Side-chain changes in a minibinder against a Bacteroidales heparinase

A tyrosine on one of the target's helices stood out at this site, at the edge of a largely nonpolar patch where the 70-residue starting binder laid its two helices. The target was a Bacteroidales heparinase, possibly just one domain of it. All structures and binding effects here came from calculation, not experiment.

Target sequence: MKFKYTPLIFSFFLLFCSSNEPVYPKSELSTKLFGKTIPAHPRLLFSEEEEMLVKQLSKTDPLLNNLLQLLKSQADELLYAPTITPPNNLNNSREHVHCIITLSVAYRMFDEDKYARGVEKLLINLCLYPGWNPDHYLDVAETTTAVAIGYDWLYNFLSGDTKILIEEAIVEKALNLSIPEYERL

Starting binder: ERDFRDMSIEEARKVVRRLLGVVLPPILRAFREAKEEDDDDDDDDDDEELEEALEKLMDELTDFIVDMAS

The two are predicted to dock like this:
């Protein structure tokens, strides 16, 4: 499958979550990890416990190891790619989403700050652009989802000022835009 | 002109839930197409599990974004 199809990449993660019915409902997992503070971040899509399990299984499962090496190769390639042009059409918007998600997963799996720096740059650039292709609402929704995931997964890496910039961008570029659409119903 | 940050929590959740709902149908189509190519079984139970998992994800993302924008 082509790597630029963000909905398919996102579906892969959802398939992972749904195929492995969450054995860790928040309340049950909190009870079992009682005695340690459960981090507020990262929490979207998969927990730190699930992240550690994937890393551990990859040492003995050849398919999983190959998938992680492919991920690392793709993430490394994205670090050296040219700056993505403004998100003013579906293809450019999905390129941003693809890069954010791929580098964010790489950050979680390989714990290398270069991936987090790559995501941070993309997030800041998105926040500084005037809009996320508001004439095509699907782009706004997909971009918002990726930005929220990047924010969550990079939370402990991002500065407080960068977090505020992202929070304000989501409100201005996605949520305020969404109020007329909600009220239309 | 309204600002999202002036909305009640209940209104804010509905706005975010609707925004995220635009993303869900393409994901469901992609997942169903992958299952049909891999396996020809009747998967009504698997579809229900997938929809339940996506509903939980939608709720978590909704609450996260509302909190993030607070």
């Amino acid at each position: 499958m082509k790597f630029k199809y963000t909905p398919l990449i996102f579906s892969f993660f959802l398939l992972f979550c749904s195929s492995n019915e969450p054995v860790y409902p928040k309340s049950e997992l909190s009870t079992k990890l009682f005695g340690k503070t459960i981090p507020a971040h990262p929490r979207l899509l998969f927990s730190e416990e699930e992240e550690m399990l994937v890393k551990q299984l990859s040492k003995t499962d050849p398919l999983l190891n190959n998938l992680l090496q492919l991920l690392k190769s793709q993430a490394d390639e994205l670090l050296y790619a040219p700056t993505i042009t403004p998100p003013n059409n579906l293809n450019n918007s999905r390129e941003h989403v693809h890069c954010i998600i791929t580098l964010s997963v790489a950050y979680r799996m390989f714990d290398e700050d270069k991936y987090a720096r790559g995501v941070e740059k993309l997030l800041i650039n998105l926040c500084l652009y005037p809009g996320w292709n508001p004439d095509h609402y699907l782009d706004v929704a997909e971009t918002t989802t990726a930005v929220a995931i990047g924010y969550d997964w990079l939370y402990n890496f991002l500065s407080g000022d960068t977090k505020i910039l992202i929070e304000e961008a989501i409100v201005e570029k996605a949520l305020n835009l969404s109020i007329p659409e909600y009220e239309r119903l | 002109e309204r600002d999202f940050r002036d909305m009640s929590i209940e209104e804010a959740r509905k706005v975010v839930r609707r925004l995220l709902g635009v993303v869900l149908p393409p994901i469901l189509r992609a997942f169903r197409e992958a299952k049909e190519e891999d396996d020809d079984d009747d998967d009504d139970d698997d579809d229900e599990e997938l929809e339940e998992a996506l509903e939980k994800l939608m709720d978590e993302l909704t609450d996260f974004i509302v909190d993030m924008a607070s």

That tyrosine was Y137. Substitutions below are always in the binder.

Round 1 changed L to M at position 19, and predicted affinity rose. On the first helix, leucine had touched the target's Y137, V140, A141 and T144. Methionine gave up V140 but reached L175, so its longer, flexible chain probably bridged the patch better. Elsewhere, binder M68 gained target A148, while binder L54 and L57 lost target L14. M19 was carried forward.

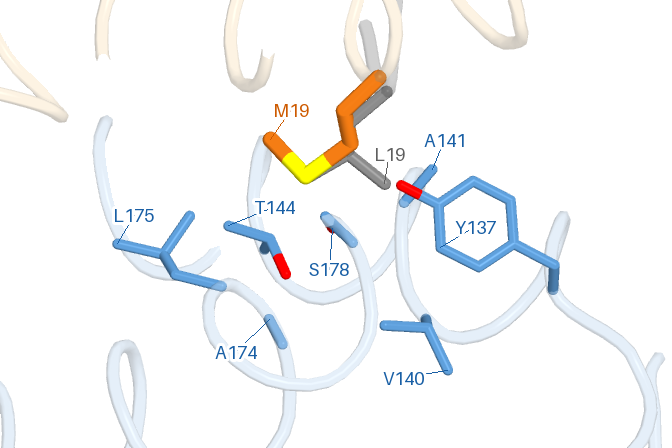
L to M at position 19 near target Y137, A141, T144 and L175, with the old side chain gray, the new one orange and target residues blue. In every panel, a dashed line is a polar contact in that particular model; the text follows the consensus of the predictions, so the two can differ.

After round 2's substitutions, R to L at 5, M to N at 19, A to M at 30 and L to Y at 61, the binder likely bound far more loosely. No reliable docked position emerged. Polar asparagine seemed a poor match for M19's nonpolar surroundings, but the residues against target V171 and L44 had changed too, so blame could not be assigned.

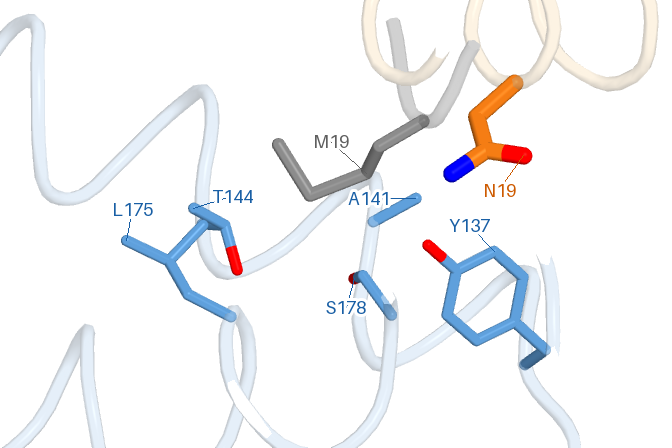
M to N at position 19, overlaid on the earlier pose, near target Y137, A141 and L175.

Round 3 changed M to I at position 68, and the better predicted binder was the best design so far. From the second helix, methionine had contacted the target's A148, Y151 and I170, whereas isoleucine kept only Y151. The shorter, branched chain apparently lacked the reach.

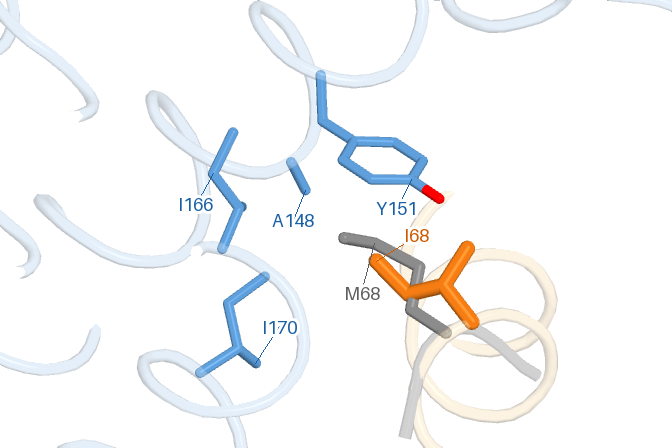
M to I at position 68, with target A148, Y151 and I170.

Round 4 combined R to T at 5, R to Q at 18, E to K at 60 and I to N at 65, and modelled binding worsened sharply. The binder could not be placed with confidence. I65 had rested on the target's A148 and L175, where an amide may have been unwelcome, though that substitution was not tested alone.

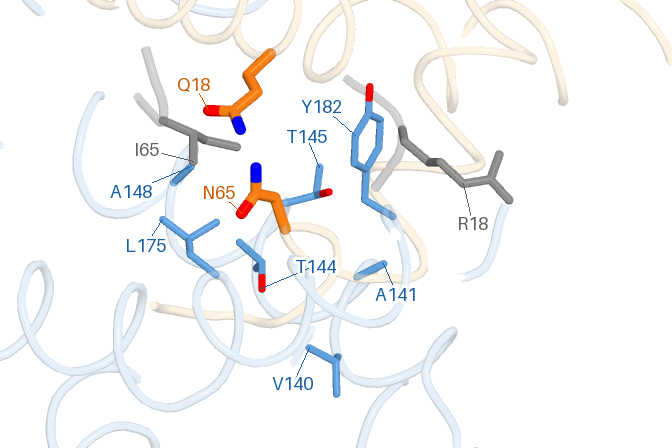
R to Q at 18 and I to N at 65, overlaid on the earlier pose, near target A148, L175 and Y182.

Round 5 modified the binder with R to E at position 5, and its computed affinity fell steeply. In the N-terminal loop, arginine had lain against target V171, which glutamate only grazed. Binder R2 also lost target I179, although binder P26 gained L138. With the target's E167 and E168 nearby, giving up a positive charge for a negative one was a plausible cause.

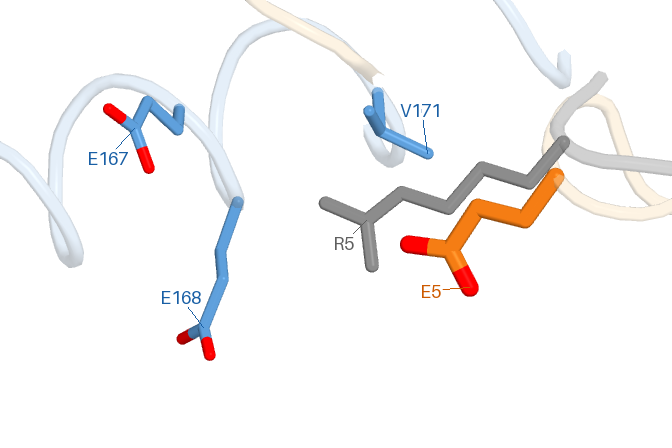
R to E at position 5, with target E167, E168 and V171.

With V to Q at 16, L to Q at 28, F to I at 31 and L to A at 50 in round 6, the binder was expected to bind much more weakly. No dependable complex was found. F31 had touched target L14, and L50 target F13 and C17. Losing nonpolar bulk might have hurt either those contacts or the binder's own fold.

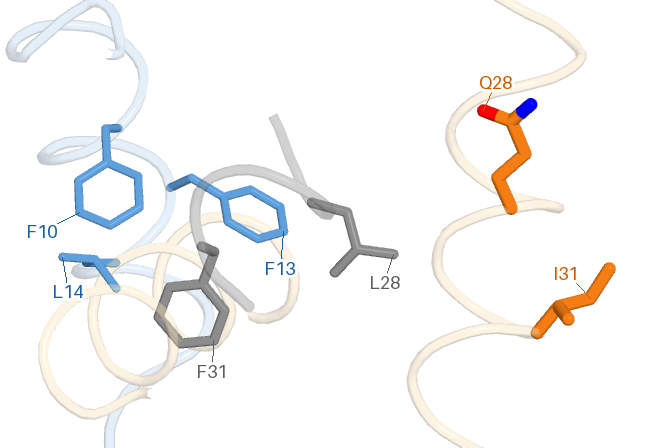
F to I at 31 and L to Q at 28, overlaid on the earlier pose, near target F10, F13 and L14.

Round 7 changed A to V at position 69, and neither the variant nor the best design so far was the clearly better predicted binder. Valine, at the end of the second helix, settled against the target's V171 and L175, which alanine had only brushed. The added contact brought no evident benefit, so A69 stayed.

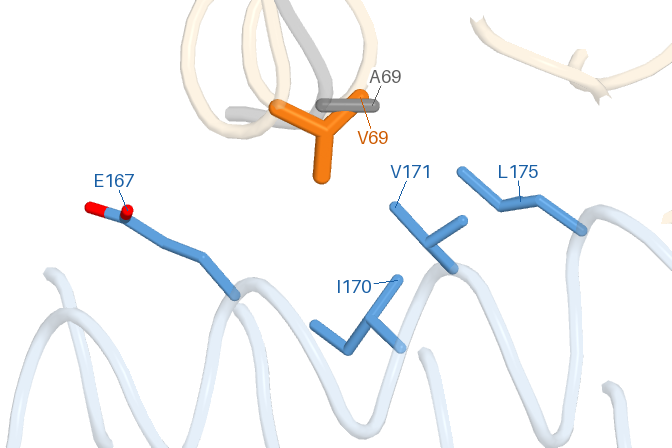
A to V at position 69, with target V171 and L175.

Round 8 brought D to Q at 3, F to Q at 64, D to F at 67 and M to K at 68, and predicted binding became far worse. The binder moved to another position, with Q3 hydrogen-bonding to target Q56, and Q64 and K68 just grazing target L63 and D61. Putting a charge in M68's nonpolar site could have contributed.

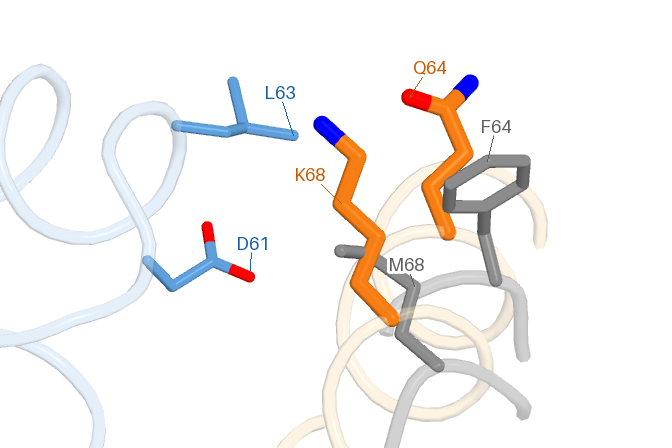
F to Q at 64 and M to K at 68, with the old binder laid onto the new pose, near target D61 and L63.

In round 9 the binder took V to I at 15, M to I at 19, L to F at 57 and L to A at 61, and its modelled affinity dropped greatly. Its placement became uncertain. The old residues had all touched the target, including V15 on S178 and Y182, and L61 on L44. Every replacement was nonpolar, which suggested that shape mattered too.

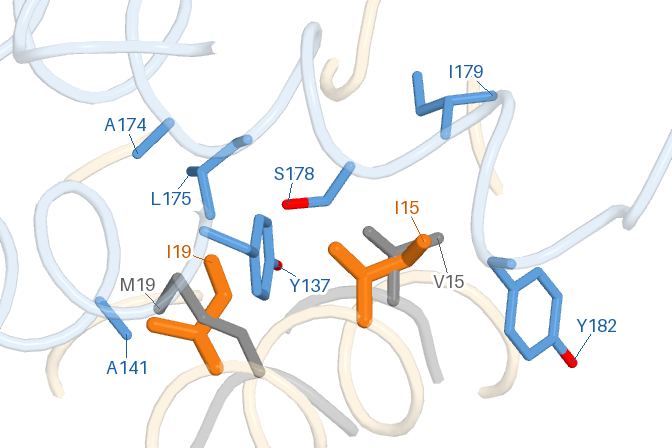
M to I at 19 and V to I at 15, near target Y137, L175, S178 and Y182.

After R to L at 2, F to Q at 31, E to R at 60 and F to W at 64 in round 10, binding was likely far looser. There was no trustworthy pose. Leucine could not preserve R2's salt bridge to target E183, and tryptophan may have been too bulky beside target R43 and L44, but neither explanation was isolated.

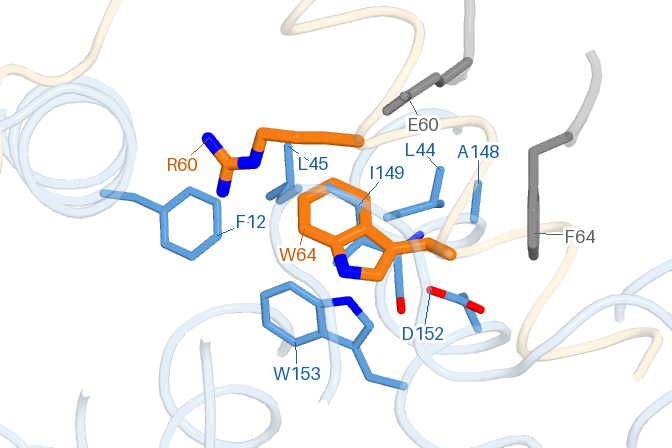
F to W at 64 and E to R at 60, overlaid on the earlier pose, near target L44, A148 and D152.

Round 11 set the best design so far against a variant with I to L at 9, R to F at 18, L to V at 57 and F to S at 64, and the better predicted binder was the variant. On the first helix, L9 reached the target's L33 and F34, where isoleucine had made no steady contact. F18 kept arginine's contacts with target Y182 and L185 and added Y137 and E181, plausibly helped by its broad ring. V57 still touched target L45.

F64 had spread across the target's H41, R43, L44, A148, Y151 and D152, while serine kept L44 and hydrogen-bonded to R43. Binder D63 gained a salt bridge with target K36, though binder R13 came near that same positive charge, and binder V15 gained target I179. All four substitutions were carried forward, with no way to credit one alone.

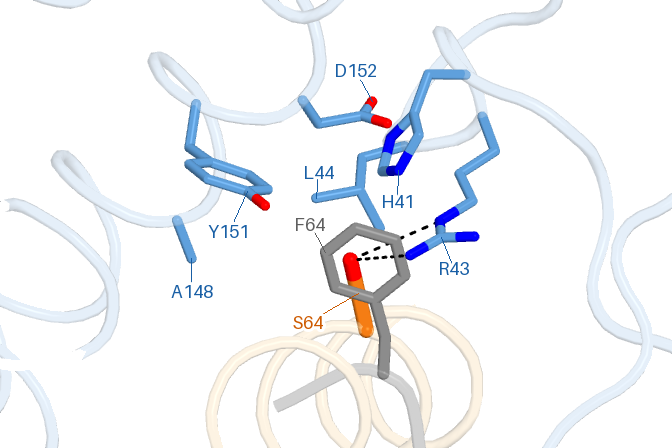
F to S at position 64, with target H41, R43, L44 and Y151.

Round 12 tried F to L at 4, R to F at 5, F to H at 31 and E to Y at 60, and computed binding deteriorated badly. No convincing arrangement remained. F4 had lain on target L175, with a backbone hydrogen bond to N176. Shrinking it and removing R5's charge may have unsettled the loop, although the other substitutions could also have mattered.

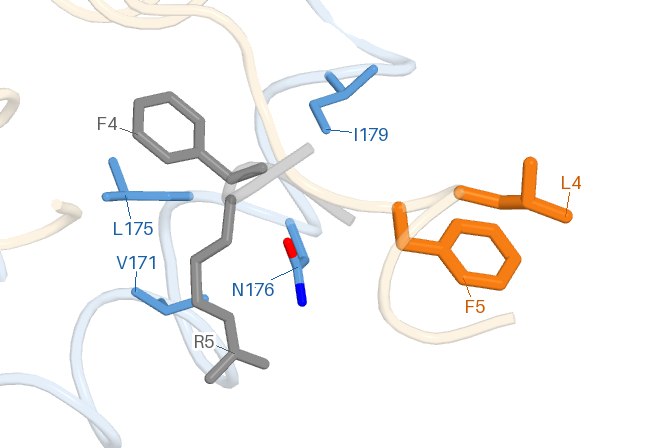
F to L at 4 and R to F at 5, overlaid on the earlier pose, near target V171, L175 and N176.

Round 13 changed D to A at position 67, and predicted affinity held steady. Aspartate, on the second helix, had formed a salt bridge with target R43, while alanine only skimmed target L33 and I38. The bridge seemed dispensable, perhaps because water competed for both charges. D67 stayed.

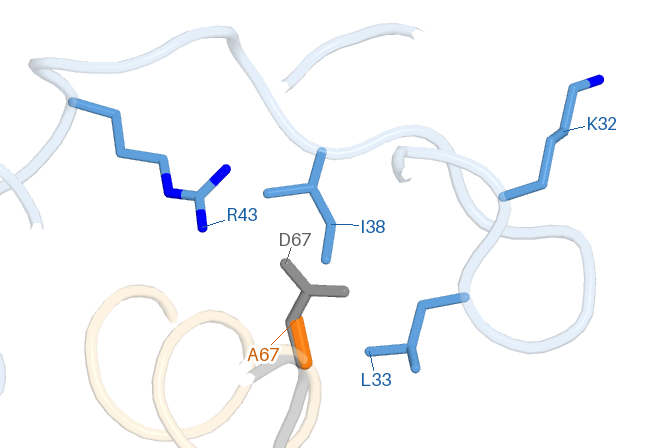
D to A at position 67, with target L33, I38 and R43.

After D to N at 3, L to Q at 9, F to L at 18 and F to Y at 31 in round 14, the binder likely bound about as before. Q9 kept target F34 but lost L33, L18 lost target Y137, and binder V15 lost target I179. Positions 3 and 31 still had little or no contact. The lost contacts thus appeared nonessential, and the variant was not kept.

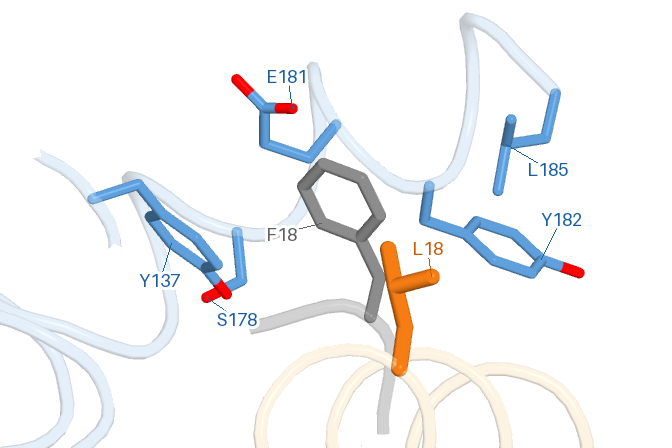
F to L at position 18, with target Y137, E181, Y182 and L185.

Round 15 changed L to F at position 50, and neither version was predicted to bind clearly better. In this design, neither side chain touched the target steadily from that spot on the second helix, which probably explained the tie. L50 stayed.

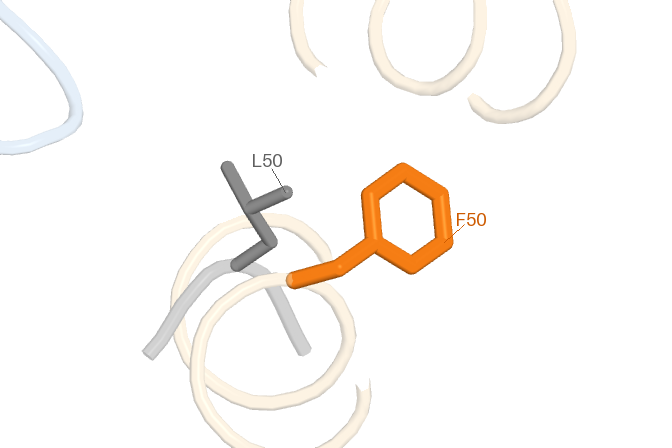
L to F at position 50, with no target residue close enough to draw.

The best design overall came from round 11 and carried L9, F18, M19, V57 and S64. It had a confidently modelled interface and was predicted to bind far better than the start.

Final binder: ERDFRDMSLEEARKVVRFMLGVVLPPILRAFREAKEEDDDDDDDDDDEELEEALEKVMDELTDSIVDMAS

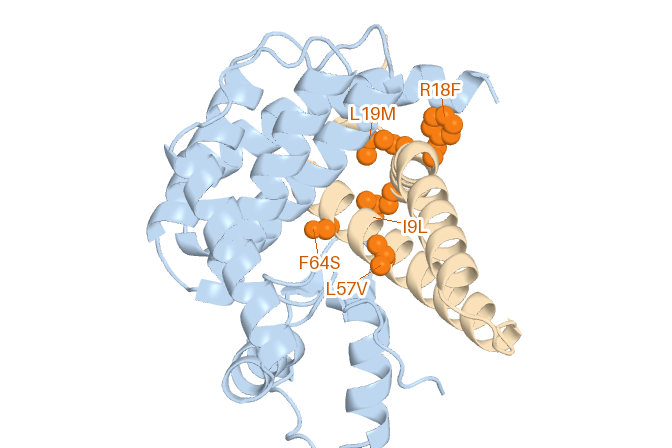
The final complex, with the target pale blue, the binder pale orange and side chains that differ from the start as orange spheres.

For this target, the predictions favored long, flexible nonpolar side chains at two binder positions: methionine at 19, spanning target Y137 to L175, and methionine at 68, reaching target A148, Y151 and I170. They also favored arginine at 5, by target V171 and its acidic neighbors. Less certainly, since these were only changed in groups, they supported keeping R2 by target E183, nonpolar F4, V15, L61 and I65, phenylalanine or leucine at 18 against target Y182, and a small hydrogen-bonding residue at 64 by target R43. Positions 50, 67 and 69 tolerated the substitutions tried. The clearest things to avoid were glutamate at 5 and isoleucine at 68, with polar residues at 19, 65 and 68 also suspect.